Scientist: A glutamate at the start of a helix stands out in this site, because both chains of our antibody Fv meet on it. The target is a bacterial NIL domain-containing protein: MTSARFHLTFPEHLISEPVIHRVGSEFGLVTNIRRANIEERYAWVILEMDGPEEAIARAVEWLASQGVQVDRIEG

The starting design has a heavy chain, HC, and a light chain, LC: VH: QVQLVQSGAEVKKPGASVKVSCKASGYTSTQYTMHWVRQAPGQGLEWMGRISLYVDLIKYAPRLQDRVTMTRDTSTSTVYMELSSLRSEDTAVYYCARFDYPGKDPKVVWGQGTTVTVSS VL: DVVMTQSPLSLPVTLGQPASISCKSSQSLVWSNGNNYLNWFQQRPGQSPRRLIYKASNRASGVPDRFSGSGSGTDFTLKISRVEAEDVGVYYCMQTMHSPYTFGQGTRLEIK

Colleague: That is target Glu53, which forms salt bridges with HC Arg50 and HC Lys59. Numbering runs sequentially along each chain, not by an antibody scheme. All structures and outcomes here are computed rather than measured, so real binding may differ.

Scientist: HC Gln31 hydrogen-bonds to the backbone of target Ala64 and rests on Ser65, while LC Ser99 touches target Glu53. Does HC Gln31→Tyr + LC Ser99→Lys sacrifice binding strength?

Colleague: Yes, a great deal of predicted strength is lost, and the complex has no reliable pose. Lysine near a glutamate sounds attractive, but either larger side chain might crowd the interface.

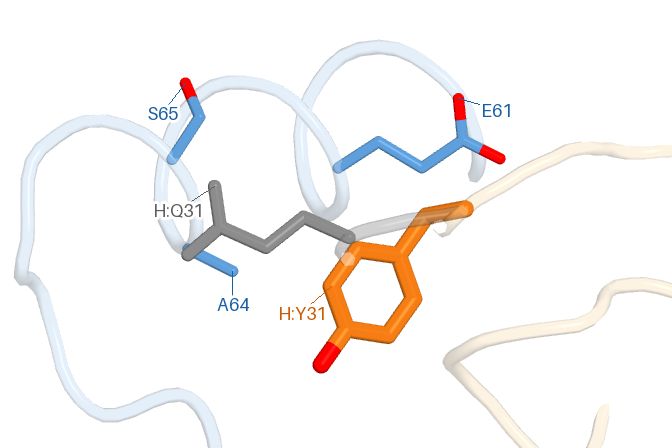
HC Gln31→Tyr, with the old side chain gray, the new one orange, and target Glu61, Ala64 and Ser65 blue. Here and below, any dashes link polar atoms that lie close in one sampled model; the discussion ignores those that don't recur across predictions.

Scientist: LC Tyr37, in CDR-L1, lies against target Pro52 and Glu54. Would you expect HC Gln31→Phe + LC Tyr37→Trp to loosen the starting design's hold?

Colleague: Yes, the modelled hold loosens sharply, and the new contacts are uncertain. Phenylalanine cannot make glutamine's hydrogen bond, and tryptophan may be too bulky, but this trial cannot separate the two.

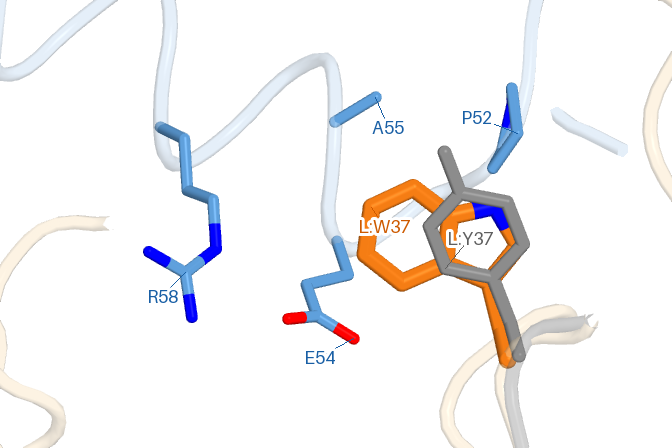
LC Tyr37→Trp, overlaid on the earlier pose, with target Pro52, Glu54, Ala55 and Arg58.

Scientist: Suppose someone swaps in LC Tyr37→Leu + LC Ser99→His, at those same contacts along target Pro52 to Glu54. Is that an upgrade?

Colleague: No, a large predicted downgrade, with no dependable placement. Leucine may miss the ring's broad contact, or histidine may not fit where serine does. The starting design remains the best design so far.

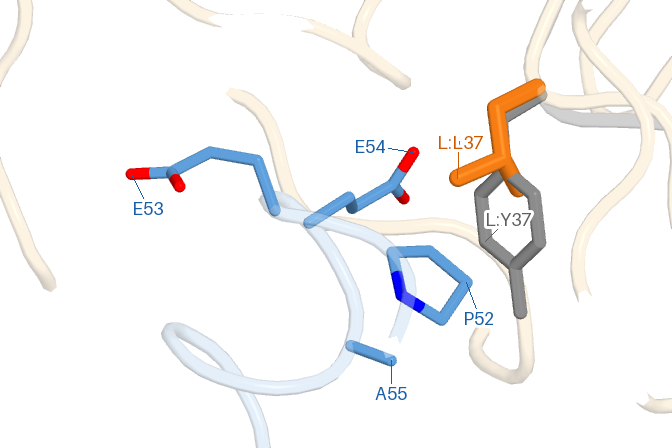
LC Tyr37→Leu, overlaid on the earlier pose, with target Pro52, Glu53, Glu54 and Ala55.

Scientist: HC Tyr101, in CDR-H3, leans on target Arg58. Does HC Tyr101→Leu do anything to binding at all?

Colleague: Not really, it is predicted to be about neutral, and it is not kept. The leucine's backbone hydrogen-bonds to Arg58. Some packing elsewhere fades, and HC Asp100 approaches the like-charged target Glu54. The ring seems dispensable, perhaps because the backbone contact compensates.

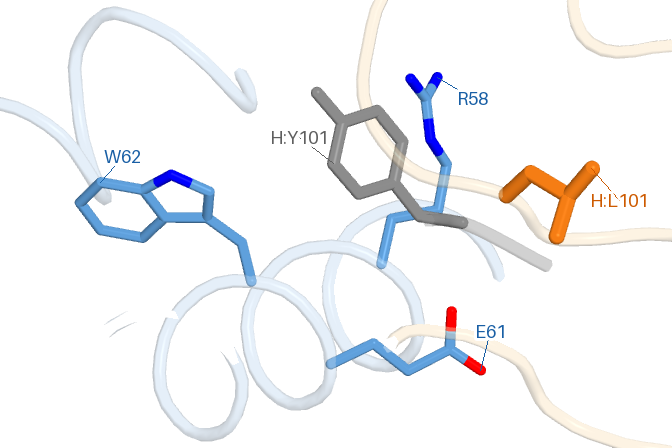
HC Tyr101→Leu with target Arg58, Glu61 and Trp62.

Scientist: LC Met97, in CDR-L3, sits against target Met1 and Pro52, and pairs its backbone with those of Met1 and Glu53. What's the binding verdict on LC Met97→Trp?

Colleague: Unfavorable: weaker predicted binding, so methionine stays. No trustworthy pose emerges, though a rigid indole plausibly fits less easily than a flexible methionine.

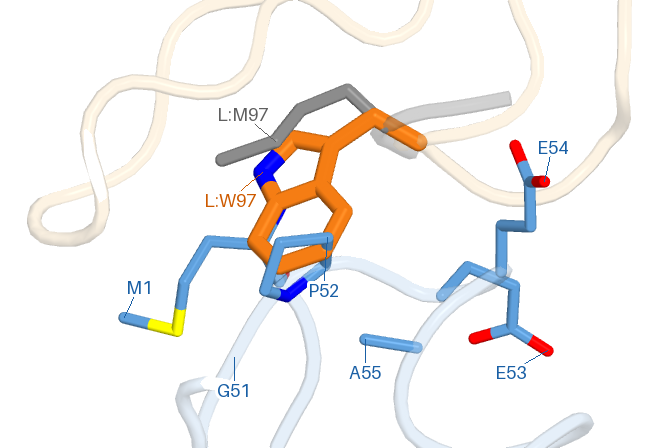
LC Met97→Trp, overlaid on the earlier pose, with target Met1 and Gly51 through Ala55.

Scientist: HC Leu57, in CDR-H2, only grazes target Phe6, Val60 and Arg72. Does HC Leu57→Asp sacrifice binding strength?

Colleague: No, predicted strength improves, making this the best design so far. The aspartate forms a salt bridge with Arg72, on a target strand. Pairing that charge is probably worth more than a glancing hydrophobic contact, even though LC Lys55 now sits near the positive target Arg58.

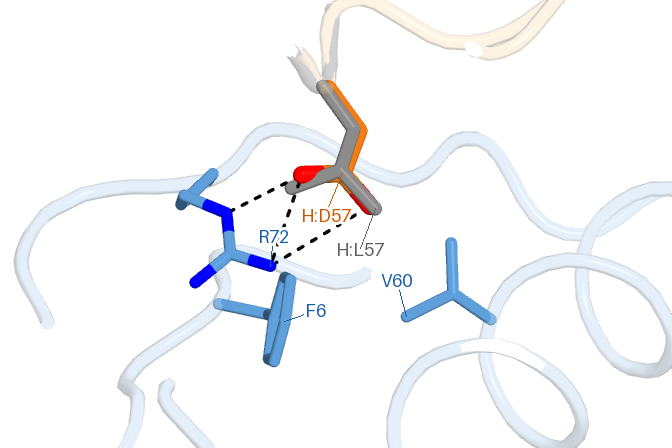
HC Leu57→Asp with target Phe6, Val60 and Arg72.

Scientist: With HC Asp57 carried forward, LC Met97 still touches target Met1 and Pro52 and bonds to the Glu53 backbone. Would you expect LC Met97→Trp to loosen this version's hold?

Colleague: Yes, the computed hold is far looser. Tryptophan keeps those same contacts, so they don't explain the drop. Still, it fares poorly in both backgrounds.

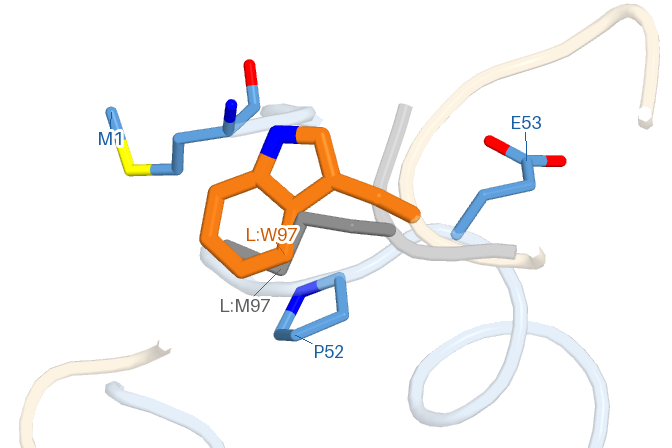
LC Met97→Trp with target Met1, Pro52 and Glu53.

Scientist: HC Thr33, in CDR-H1, hydrogen-bonds to target Glu61 through its side chain and backbone. Would swapping in HC Thr33→Lys be an upgrade?

Colleague: No, a steep downgrade in the prediction, which leaves the pose unresolved. Glu61 is close enough for a short hydroxyl side chain to reach, so lysine may be too long despite its complementary charge.

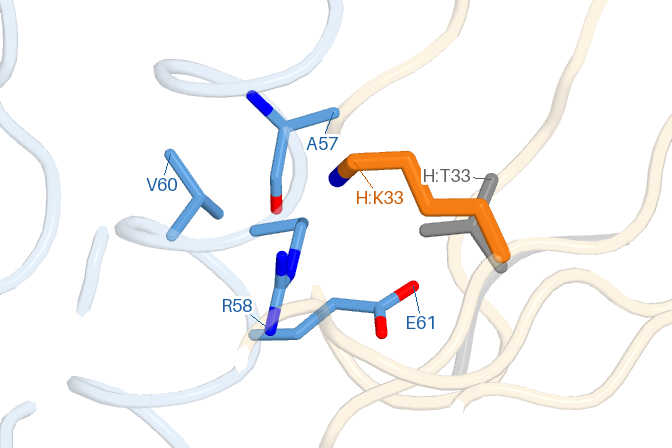
HC Thr33→Lys, overlaid on the earlier pose, with target Ala57, Arg58, Val60 and Glu61.

Scientist: LC Thr96 nestles against target Glu54 with backbone and side-chain hydrogen bonds, and LC His98 bonds to the backbone of target Met1. Does LC Thr96→Lys + LC His98→Ile do anything to binding?

Colleague: Yes, it greatly weakens predicted binding, and the binder cannot be placed with confidence. Both mutations remove compact hydrogen-bonding groups, which may unseat CDR-L3, but neither can be blamed alone.

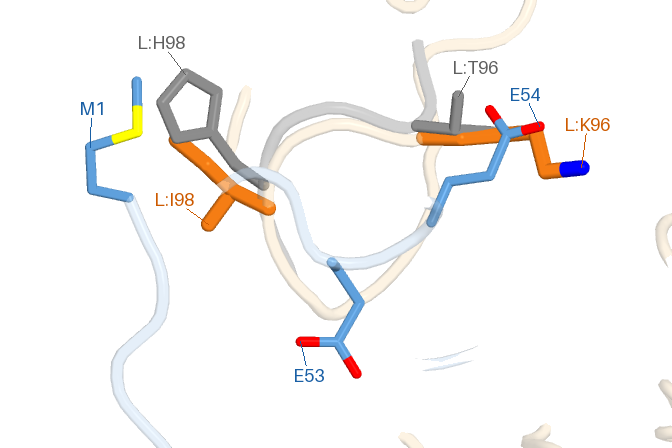
LC Thr96→Lys + LC His98→Ile with target Met1, Glu53 and Glu54.

Scientist: LC Ser32, in CDR-L1, makes no lasting contact with the target. What's the verdict on LC Ser32→Asn?

Colleague: Favorable: stronger predicted binding, so it joins HC Asp57 in the best design so far. Asparagine has no consistent target contact either, so the contacts leave this gain unexplained. An effect on loop shape is only a guess.

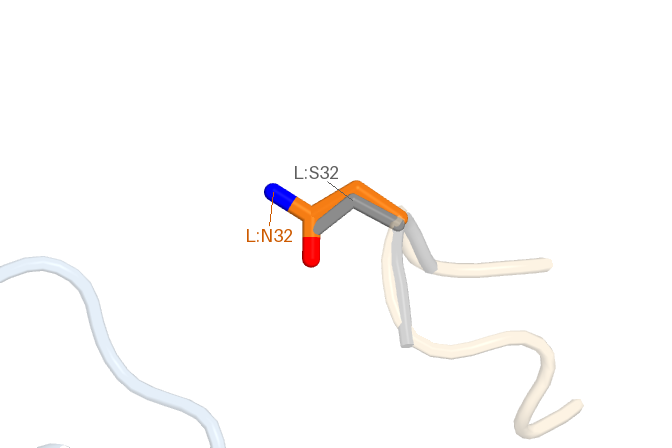
LC Ser32→Asn, with no target residue near enough to draw.

Scientist: LC Tyr101, in CDR-L3, presses against target Glu53. Does LC Tyr101→Gly sacrifice strength?

Colleague: Yes, predicted strength falls heavily. Glycine loses that contact, and HC Lys59 loses both its salt bridge to Glu53 and its hydrogen bond to the backbone of target Gly75. The ring may hold Glu53 where the other chain can reach it.

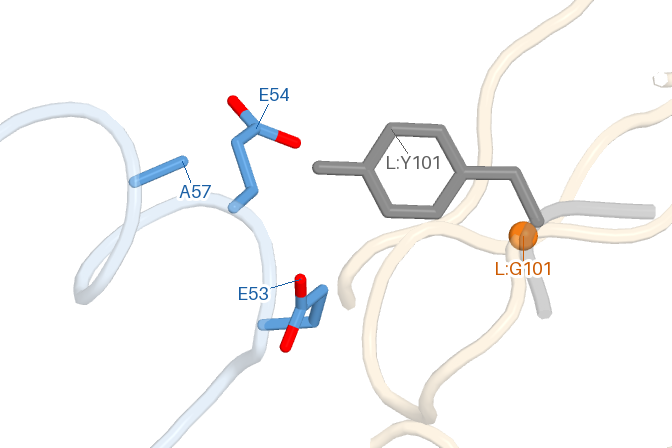
LC Tyr101→Gly with target Glu53, Glu54 and Ala57.

Scientist: HC Asp57 is paired with target Arg72. With LC Asn32 present, would you expect HC Asp57→Leu to loosen the hold?

Colleague: Yes, the modelled hold loosens greatly. Leucine merely brushes target Val60 and Val70, and HC Lys59 lets go of target Gly75. That supports the salt bridge as aspartate's advantage.

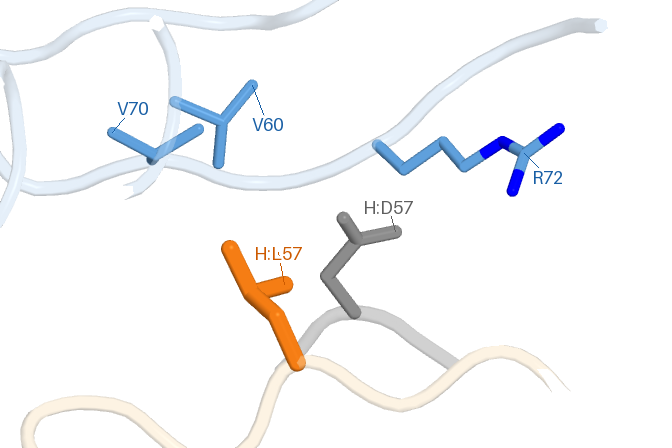
HC Asp57→Leu with target Val60, Val70 and Arg72.

Scientist: HC Thr33 bonds to target Glu61, while LC His98 touches target Met1 and bonds to its backbone. Suppose someone swaps in HC Thr33→Ser + LC His98→Tyr. Is that an upgrade?

Colleague: Yes, a predicted upgrade, and both enter the best design so far. Serine keeps the Glu61 hydrogen bond and tyrosine keeps the Met1 contacts, although HC Gln31 slips off target Ala64 and LC Met97 loses its backbone bond to Met1. Retaining a small hydroxyl and a polar ring probably preserves the fit, but the contacts don't show why it improves or which mutation helps.

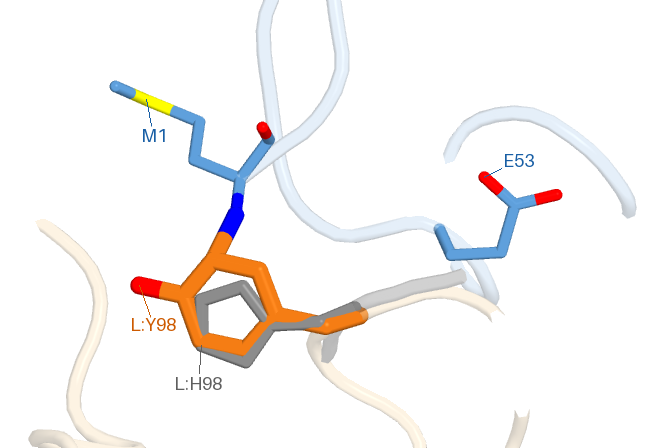
LC His98→Tyr with target Met1 and Glu53.

Scientist: In this background HC Asp57 still bridges to target Arg72. Does HC Asp57→Leu do anything to binding here?

Colleague: Yes, computed binding is much weaker. Leucine does settle against target Val60 and Arg72 this time, but the salt bridge is gone, as is the bond from HC Lys59 to target Gly75. Packing apparently cannot replace the charge pair.

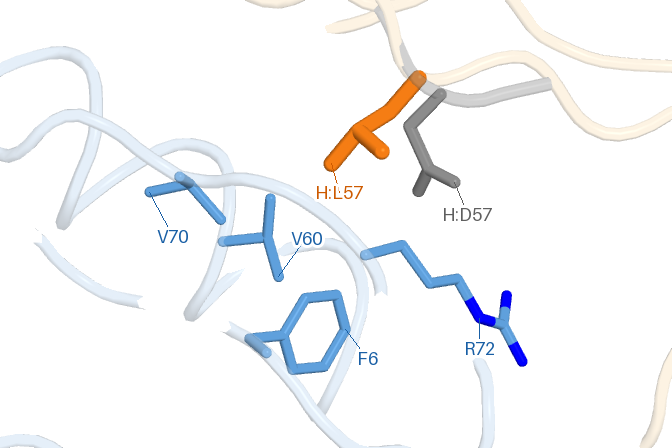
HC Asp57→Leu with target Phe6, Val60, Val70 and Arg72.

Scientist: LC Trp31, in CDR-L1, covers target Met1, Asp50, Gly51 and Pro52, and hydrogen-bonds to the Gly28 backbone. What's the verdict on LC Trp31→Tyr?

Colleague: Unfavorable: far weaker predicted binding. Tyrosine keeps the Gly28 bond and most of the packing but no longer reaches target Asp50. Hydrogen bonds from LC Tyr98 to target Met1 and from HC Ser52 to target Glu61 also disappear. The broader indole probably seats the binder better.

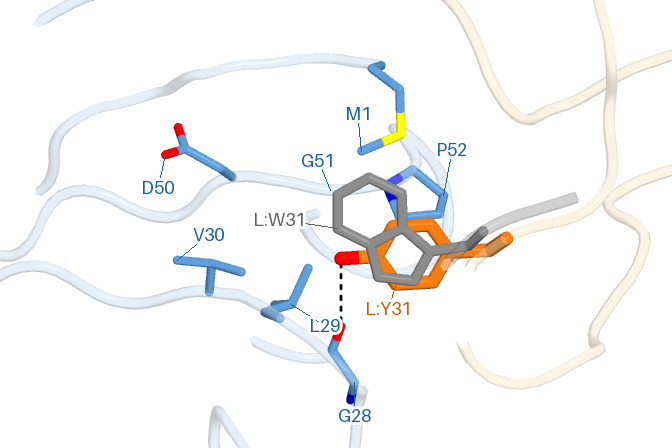
LC Trp31→Tyr with target Met1, Gly28, Asp50, Gly51 and Pro52.

Scientist: Which design comes out best overall?

Colleague: The one carrying HC Thr33→Ser + HC Leu57→Asp + LC Ser32→Asn + LC His98→Tyr. It is predicted to bind far better than the start, with a confidently modelled interface: VH: QVQLVQSGAEVKKPGASVKVSCKASGYTSTQYSMHWVRQAPGQGLEWMGRISLYVDDIKYAPRLQDRVTMTRDTSTSTVYMELSSLRSEDTAVYYCARFDYPGKDPKVVWGQGTTVTVSS VL: DVVMTQSPLSLPVTLGQPASISCKSSQSLVWNNGNNYLNWFQQRPGQSPRRLIYKASNRASGVPDRFSGSGSGTDFTLKISRVEAEDVGVYYCMQTMYSPYTFGQGTRLEIK

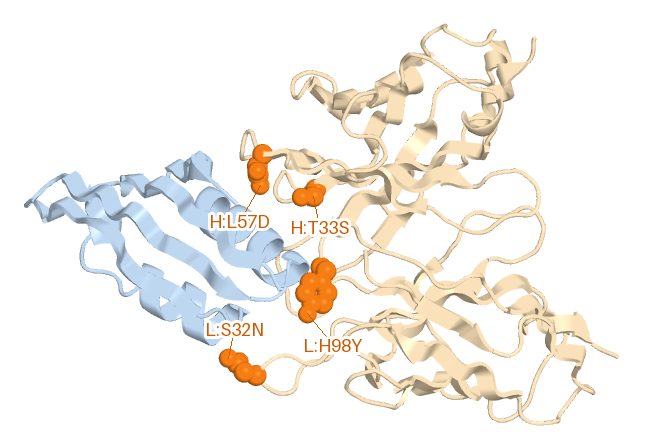
The final complex, with the target pale blue, the binder pale orange, and side chains that differ from the start as orange spheres.

Scientist: So what does this target want from a binder?

Colleague: The predictions favor aspartate at HC 57 to pair with target Arg72, and a small hydroxyl residue at HC 33 for target Glu61. Around target Glu53, they favor the LC Tyr101 ring alongside the positive HC Arg50 and HC Lys59. The patch at target Met1 and Pro52 suits a broad tryptophan at LC 31 and a flexible methionine at LC 97, with a hydrogen-bonding ring at LC 98. Asparagine is favored at LC 32 for unclear reasons, and HC 101 tolerates leucine.

Keeping HC Gln31, LC Tyr37, LC Thr96 and LC Ser99 looks prudent, though that evidence comes only from paired mutations. The predictions argue against trading the Arg72 salt bridge for hydrophobic contact, shrinking LC Trp31 or LC Tyr101, putting tryptophan at LC 97, or replacing a short polar residue with lysine just because a glutamate is nearby.